# Nanobody designs against 2,3,4,5-tetrahydropyridine-2,6-dicarboxylate N-succinyltransferase

Target, from unclassified Acidobacteriota (possibly one domain of the enzyme): MHLSAGSQIGGVLEPVGALPVIVEDDVLIGGNCGLYEGTVLKQRAMIGAGTILTGSTPLYDLVRGEVYRMEGDAPLVIPSDVVVVPGSRAIAAGQGKQWDISIYTPVIKYRDSKTGLSIRLEELLR

Starting nanobody, numbered sequentially along the chain: QVQLQESGGGSVQAGGSLKLSCAASGRALSELTMGWFRQAPGQDREFVATIATSGFIYYADSVKGRFTISRDNAKNTGYLQMNSLKPEDTAVYYCAAIDAGGIFSANGNLYWGQGTQVTVSS

Folding the sequences together gives this model.
Amino acid sequence: MHLSAGSQIGGVLEPVGALPVIVEDDVLIGGNCGLYEGTVLKQRAMIGAGTILTGSTPLYDLVRGEVYRMEGDAPLVIPSDVVVVPGSRAIAAGQGKQWDISIYTPVIKYRDSKTGLSIRLEELLR
Amino acid sequence: QVQLQESGGGSVQAGGSLKLSCAASGRALSELTMGWFRQAPGQDREFVATIATSGFIYYADSVKGRFTISRDNAKNTGYLQMNSLKPEDTAVYYCAAIDAGGIFSANGNLYWGQGTQVTVSS
């Protein structure tokens, strides 16, 4: 695990029964990231700068067209060999749509640690 | 401070079973996330399994379905039941623990046991 400056793992929110943050081997975490309770980062995942991972924010997999989320006691699992970066999703209804507002969500942008590592190092450090 | 001591390691033929124990002293396991890592010769420590204070359990893919982590808070002892063992499971197994909500990672600031050898022969 490599953790860059300004990043925080584990919560200032440590209520009784808090879930851990589990980080498997060779995970890279960029600057100004927040990794909070109930997340599992699998081997060789790469977390781009400014990424926030919480149980309340879904993770959009742009490569497979899937959405991951924490469900009940099951953690949010970041798959192995992915690159996660900050993203946003448009609000689809009501005042948010009328104002054209988007809301933060993390996204899986790449799935391939070898190719993604060489291309994505600049993104992780920014 | 917490002290962790593993026991139950040994040699077994492939397909066999072993049960590891991790006795804790100094603090109650009910206040800690605890789990197991392993280290084969020439390799880095590898995550195996964890059980959080909440009872949440997570396994590495390589052992899921074969290993079962548990704890007995009255005995202040954690366990790893290892079934259907393979030669690839040969390693020194380490018990580890950290405060609830902490980072459970091989490079984290964990309390560590001294390790127990598991050898699985073909």

All structures and effects on binding described here are computational predictions, not measurements.

## The loops near target Val16 and Gly17

The first design carries A100R in the binder's CDR3, and computed binding is about the same. Ala100 only grazes target Glu14, whereas the longer arginine rests against target Val16. This new contact brings no evident advantage, so the starting sequence remains the current lead.

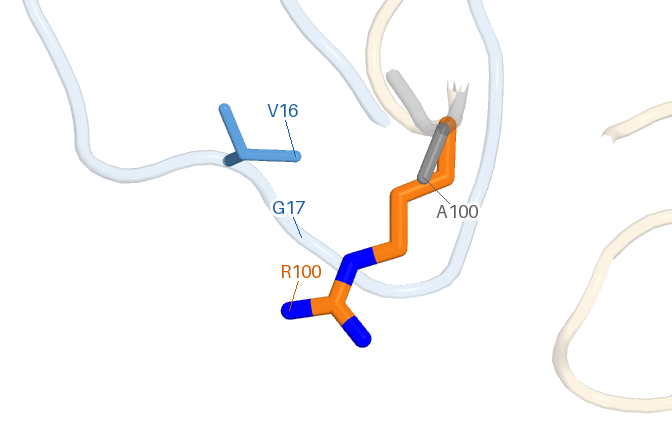
A100R beside target Val16 and Gly17, with the old side chain gray, the new one orange and target residues blue. These views use one predicted model apiece and draw its polar contacts as dashes; the description keeps to bonds found in a majority of the models.

Combining T53V and S54G in CDR2 with N107Y in CDR3 also leaves predicted binding essentially level. Binder Val53 settles against target Gly17, while position 54 loses most of its contact with that residue, so the two may offset each other. Tyr107 gives up the asparagine's faint contact with target Met1. None of these changes is kept.

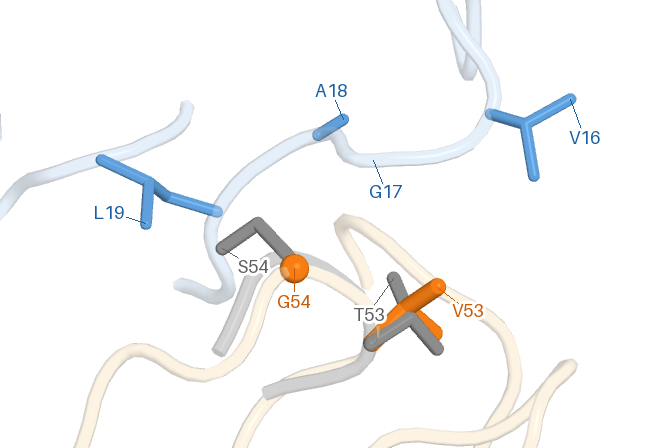
T53V and S54G with target Val16, Gly17, Ala18 and Leu19.

A28P in CDR1, together with S54V and F56Y in CDR2, is predicted to strengthen binding. Binder residue 28 makes no lasting target contact in either form, and Val54 lies against target Gly17 as serine did. Tyr56 keeps the phenylalanine's contacts with target Leu19 and Pro75 but exchanges Asp73 for Ala74. In the framework, Phe47 gains a backbone hydrogen bond to target Asp25, although Glu46 also comes close to that like charge. The binder may be seated better overall, but no single change can be credited. This design becomes the current lead.

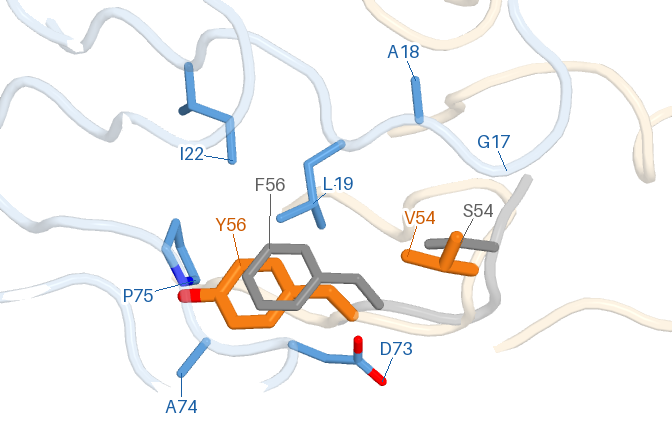
F56Y and S54V with target Gly17, Leu19, Asp73, Ala74 and Pro75.

## The CDR3 backbone and the neighboring CDR2 surface

With G102N in CDR3, computed binding goes down sharply. Binder Gly102 forms a backbone-to-backbone hydrogen bond with target Val21, and the asparagine variant cannot be placed reliably on the target. Glycine takes little room and allows backbone angles that other residues resist, either of which could matter here.

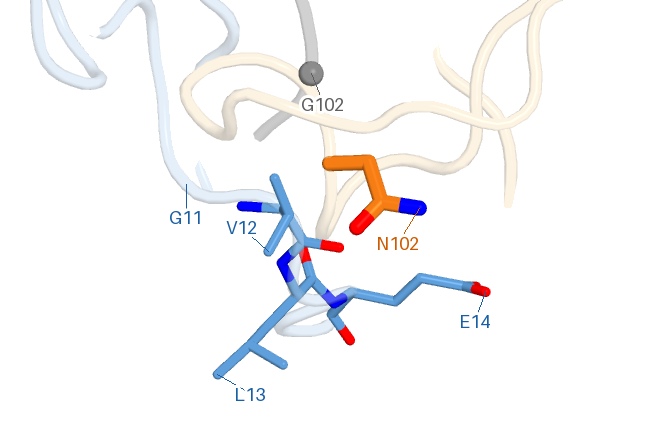
G102N overlaid on the earlier pose, near target Gly11, Val12, Leu13 and Glu14.

G102H is strongly disfavored by the calculation as well. A ring replaces the glycine that pairs with target Val21, and again no dependable complex emerges. The shared result suggests that losing glycine matters more than which side chain arrives. The current lead keeps Gly102.

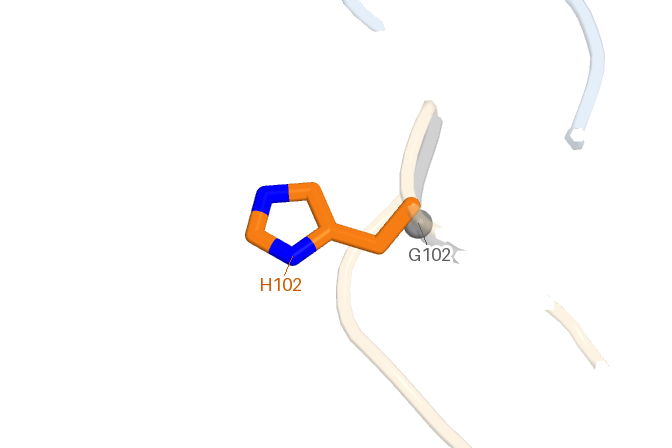
G102H, with no target residue near enough to be drawn.

The next design joins Y58S in CDR2 to F104G and S105E in CDR3, for a large predicted loss. In the current lead, Tyr58 covers target Ile22 and Val40 and hydrogen bonds to Glu24. The binder's Phe104 pairs its backbone with target Val21 and Val23, and its Ser105 leans on Val23. The variant has no well-defined binding position. Removing two aromatic rings and placing a charge by a nonpolar residue could each contribute.

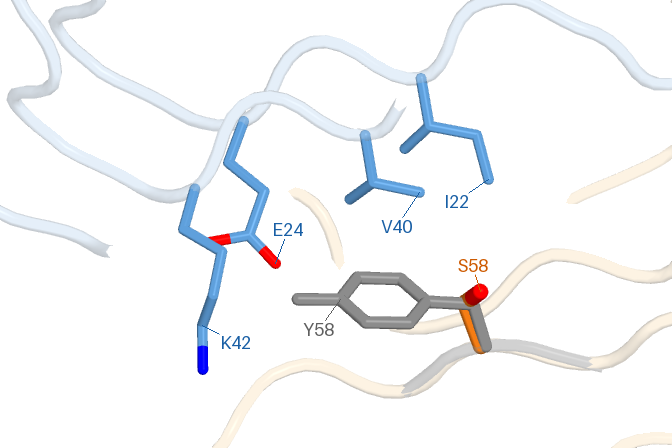
Y58S superposed on the earlier pose, with target Ile22, Glu24, Val40 and Lys42.

T50K in CDR2, with G102K and I103V in CDR3, is computed to be highly unfavorable. Binder Thr50 and Ile103 sit against target Ile22 and Ile9, respectively, but the variant's placement is too uncertain to read new contacts. Replacing Gly102 could account for the result alone, so it says little about the other two changes.

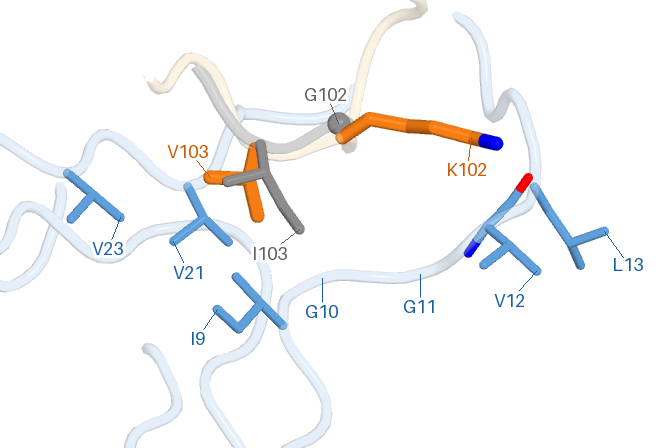
I103V and G102K overlaid on the earlier pose, near target Ile9, Gly11, Val21 and Val23.

Predicted binding falls steeply with T53P and Y58M in CDR2 plus G101E in CDR3, and no convincing complex forms. In the current lead, Thr53 hydrogen bonds to the backbone of target Gly17, and Tyr58 to target Glu24. Proline and methionine lack the hydroxyls for such bonds. Glutamate also adds bulk and charge where binder Gly101 skims target Gly10 and Ala18 through Pro20. These possible causes cannot be separated.

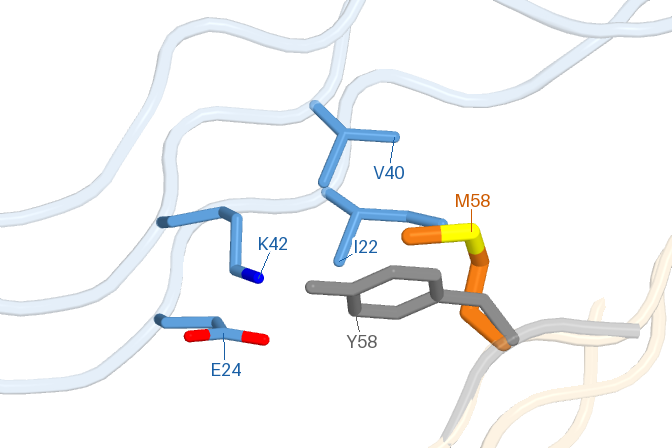
Y58M placed on the earlier pose, with target Ile22, Glu24, Val40 and Lys42.

On its own, I103V yields a predicted gain. Valine packs against target Ile9 just as isoleucine does, with one carbon fewer, so the contacts do not explain the difference. The change is carried into the current lead, showing how a useful substitution can be masked by its companions.

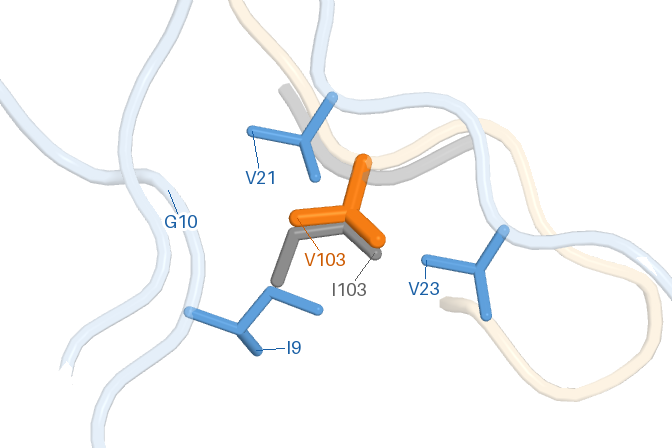
I103V with target Ile9, Gly10, Val21 and Val23.

A design with Y59F in CDR2 and G102E and S105F in CDR3 is predicted to weaken binding greatly. Binder Tyr59 only brushes target Glu24, while Ser105 rests on target Val23, where a phenyl ring would need much more space. No reliable arrangement is found for the variant. Since Gly102 is also replaced, neither phenylalanine can be judged separately.

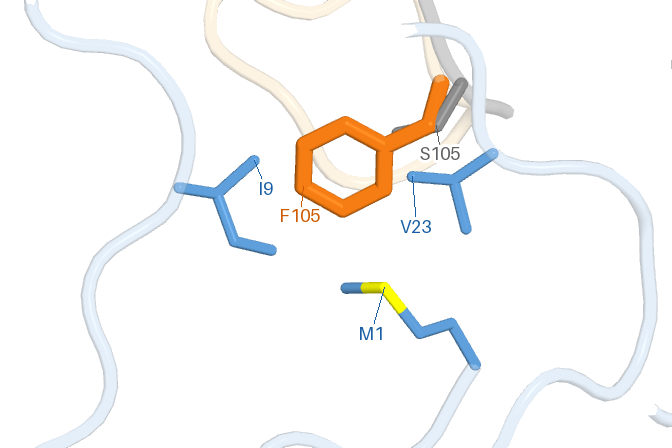
S105F with target Met1, Ile9 and Val23.

## CDR2 along target Gly17 to Glu24

Computed binding goes up with Y58H. The binder's histidine preserves the tyrosine's packing on target Ile22 and Val40 and its hydrogen bond to Glu24. Nearby, binder Tyr56 now also reaches Ile22 and Val40. The smaller ring plausibly lets its neighbor share this nonpolar patch while still offering the carboxylate a donor. His58 joins the current lead.

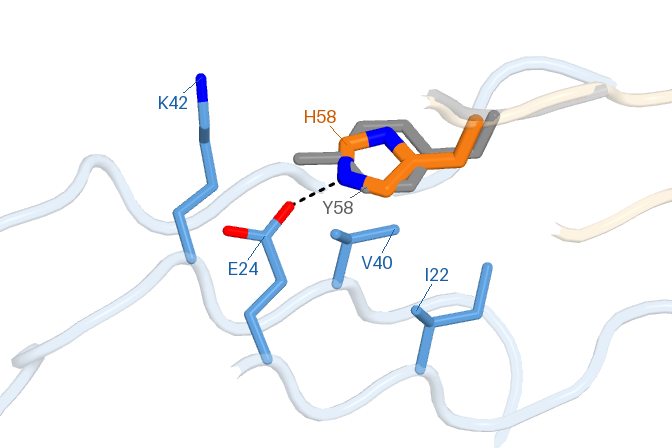
Y58H with target Ile22, Glu24, Val40 and Lys42.

A52S, combined with the reversions Y56F and H58Y, produces a large predicted loss. Binder Ala52 packs on target Pro20, which serine scarcely reaches. Phe56 leaves target Ile22 and Val40 and lies on Leu19, Asp73 and Pro75, while Tyr58 lacks the hydrogen bond to target Glu24. Binder Phe47 loses its backbone bond to target Asp25, and binder Asp44 approaches the like charge of target Asp26. The interface appears to shift broadly, and the current lead is retained.

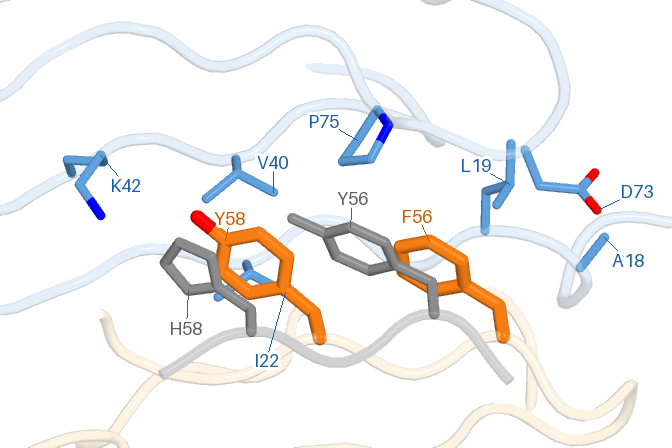
Y56F and H58Y with target Leu19, Ile22, Val40, Asp73 and Pro75.

The calculation heavily disfavors T33R in CDR1 together with A52F in CDR2 and G102S in CDR3. Binder Thr33 and Ala52 both sit against target Pro20, and much larger side chains might crowd it. However, the variant has no trustworthy pose, and the loss of Gly102 again obscures the cause.

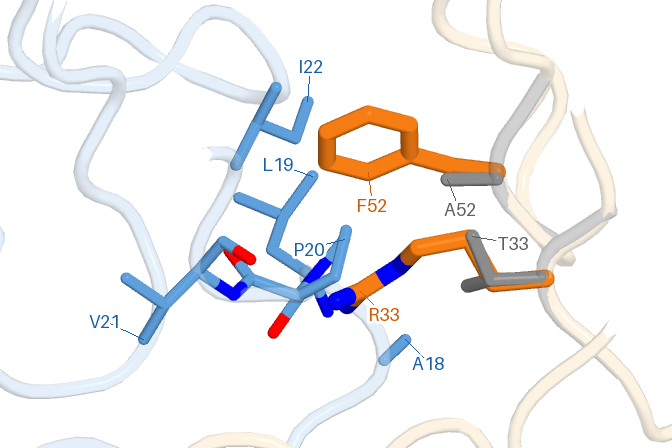
T33R and A52F overlaid on the earlier pose, around target Leu19, Pro20 and Ile22.

T53F is predicted to weaken binding. Binder Thr53 has only a glancing contact with target Ala18 at this stage, whereas phenylalanine presses against target Gly17. Meanwhile binder Tyr56 loses target Val40, suggesting that accommodating the ring disturbs more useful packing further along CDR2. Threonine stays.

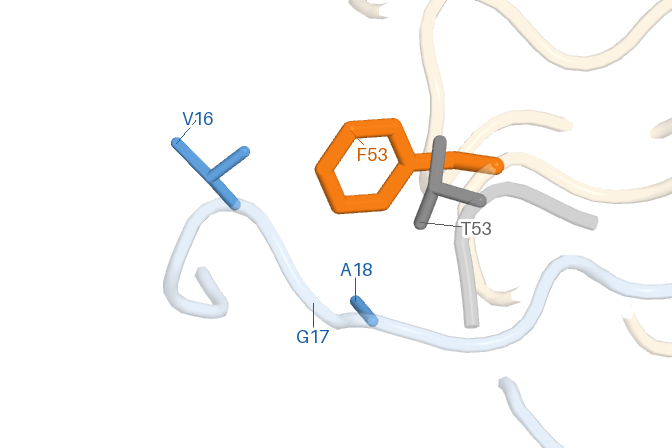
T53F with target Val16, Gly17 and Ala18.

For A52G, computed binding drops substantially. Without its methyl group, binder residue 52 has no stable contact with target Pro20, and binder Val54 also comes away from target Leu19. This isolated change suggests that even a very small side chain can help seat the loop. The current lead keeps alanine.

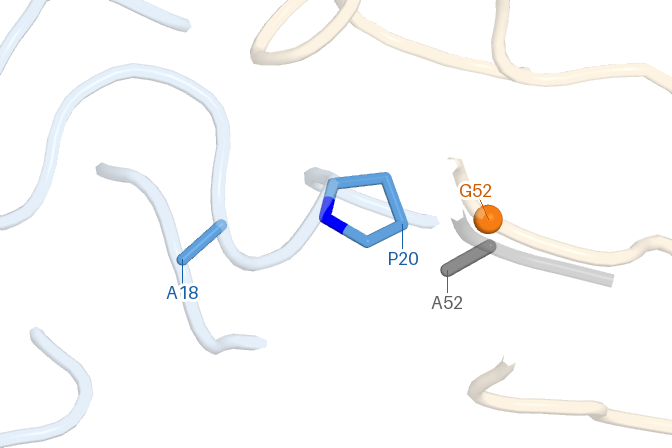
A52G with target Ala18 and Pro20.

## Contacts around target Ile9, Val21 and Ile22

V103Q in CDR3 makes little difference to predicted binding. Glutamine still lies against target Ile9, presumably through its methylene groups, although binder Tyr56 loses contact with target Val40. The position evidently tolerates a polar side chain, but valine remains in the current lead.

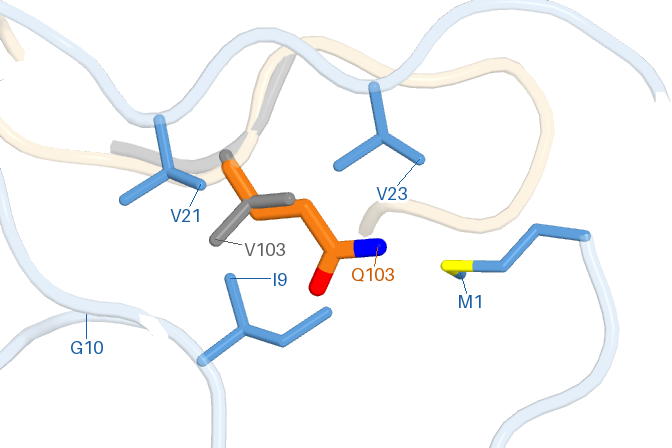
V103Q with target Met1, Ile9, Val21 and Val23.

T50Y in CDR2 is computed to be very unfavorable. The tyrosine keeps the threonine's contact with target Ile22 and adds Pro20, and binder Phe104 now meets Ile22 too. However, binder Phe47 and Tyr56 both lose Ile22, and binder Ala52 loses Pro20. The large ring seems to gain its contacts by displacing its neighbors, and it is not kept.

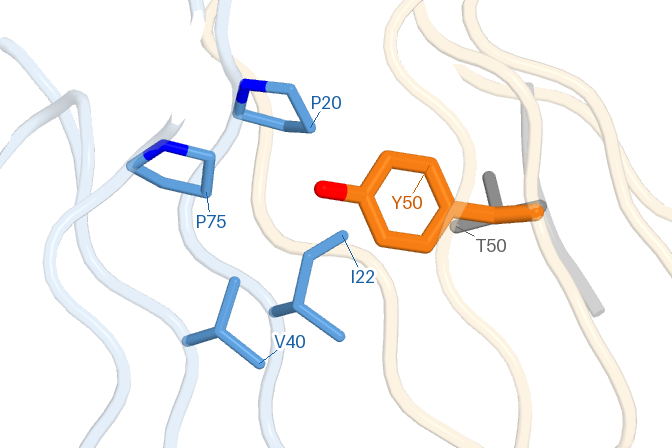
T50Y with target Pro20, Ile22, Val40 and Pro75.

Changing the CDR3 glycine with G102T brings a large predicted loss. Here the backbone hydrogen bond to target Val21 survives, so that contact does not explain the outcome. Together with the other substitutions at this position, the result points to a need for glycine's small size or conformational freedom.

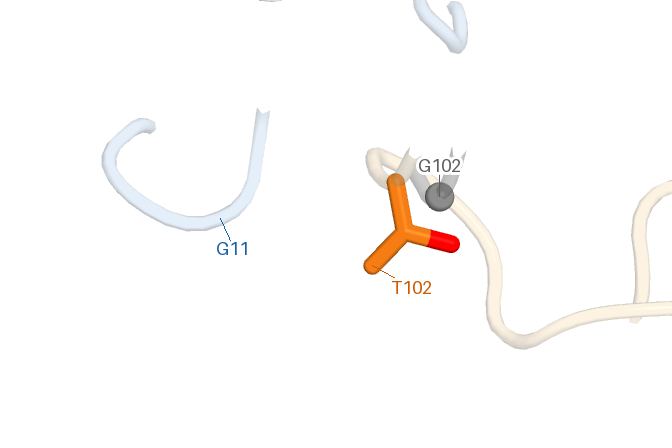
G102T beside target Gly11.

## The interface as a whole

The best design carries A28P, S54V, F56Y, Y58H and I103V. Its predicted binding is far better than that of the starting nanobody, with moderate confidence in the modelled interface.

Final sequence: QVQLQESGGGSVQAGGSLKLSCAASGRPLSELTMGWFRQAPGQDREFVATIATVGYIHYADSVKGRFTISRDNAKNTGYLQMNSLKPEDTAVYYCAAIDAGGVFSANGNLYWGQGTQVTVSS

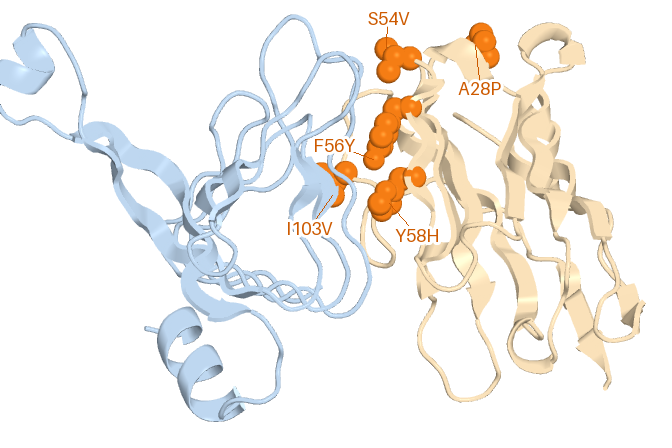
The final complex, with the target pale blue, the binder pale orange and side chains that differ from the start as orange spheres.

The predictions favor a binder that pairs its CDR3 backbone with target Val21 and Val23 through Gly102 and Phe104. Every design replacing Gly102 fares much worse. Beside it, valine is preferred to isoleucine against target Ile9, and glutamine does about as well as valine.

Around target Pro20 and Ile22, the calculations favor compact side chains: alanine at binder position 52 and threonine at 50, alongside Thr33, which is never varied alone. Binder Tyr56 and His58 share target Ile22 and Val40, with histidine supplying a hydrogen bond to Glu24. Binder Val54 ends up against target Leu19 and Asp73. The framework adds Phe47 on target Ile22 and a salt bridge from Asp61 to target Lys42, though neither is tested by substitution.

The changes to avoid, according to these predictions, are adding a side chain at binder position 102, removing the methyl at 52, and introducing large rings at 50 or 53. An extra contact is a poor trade when it costs the packing of neighboring residues.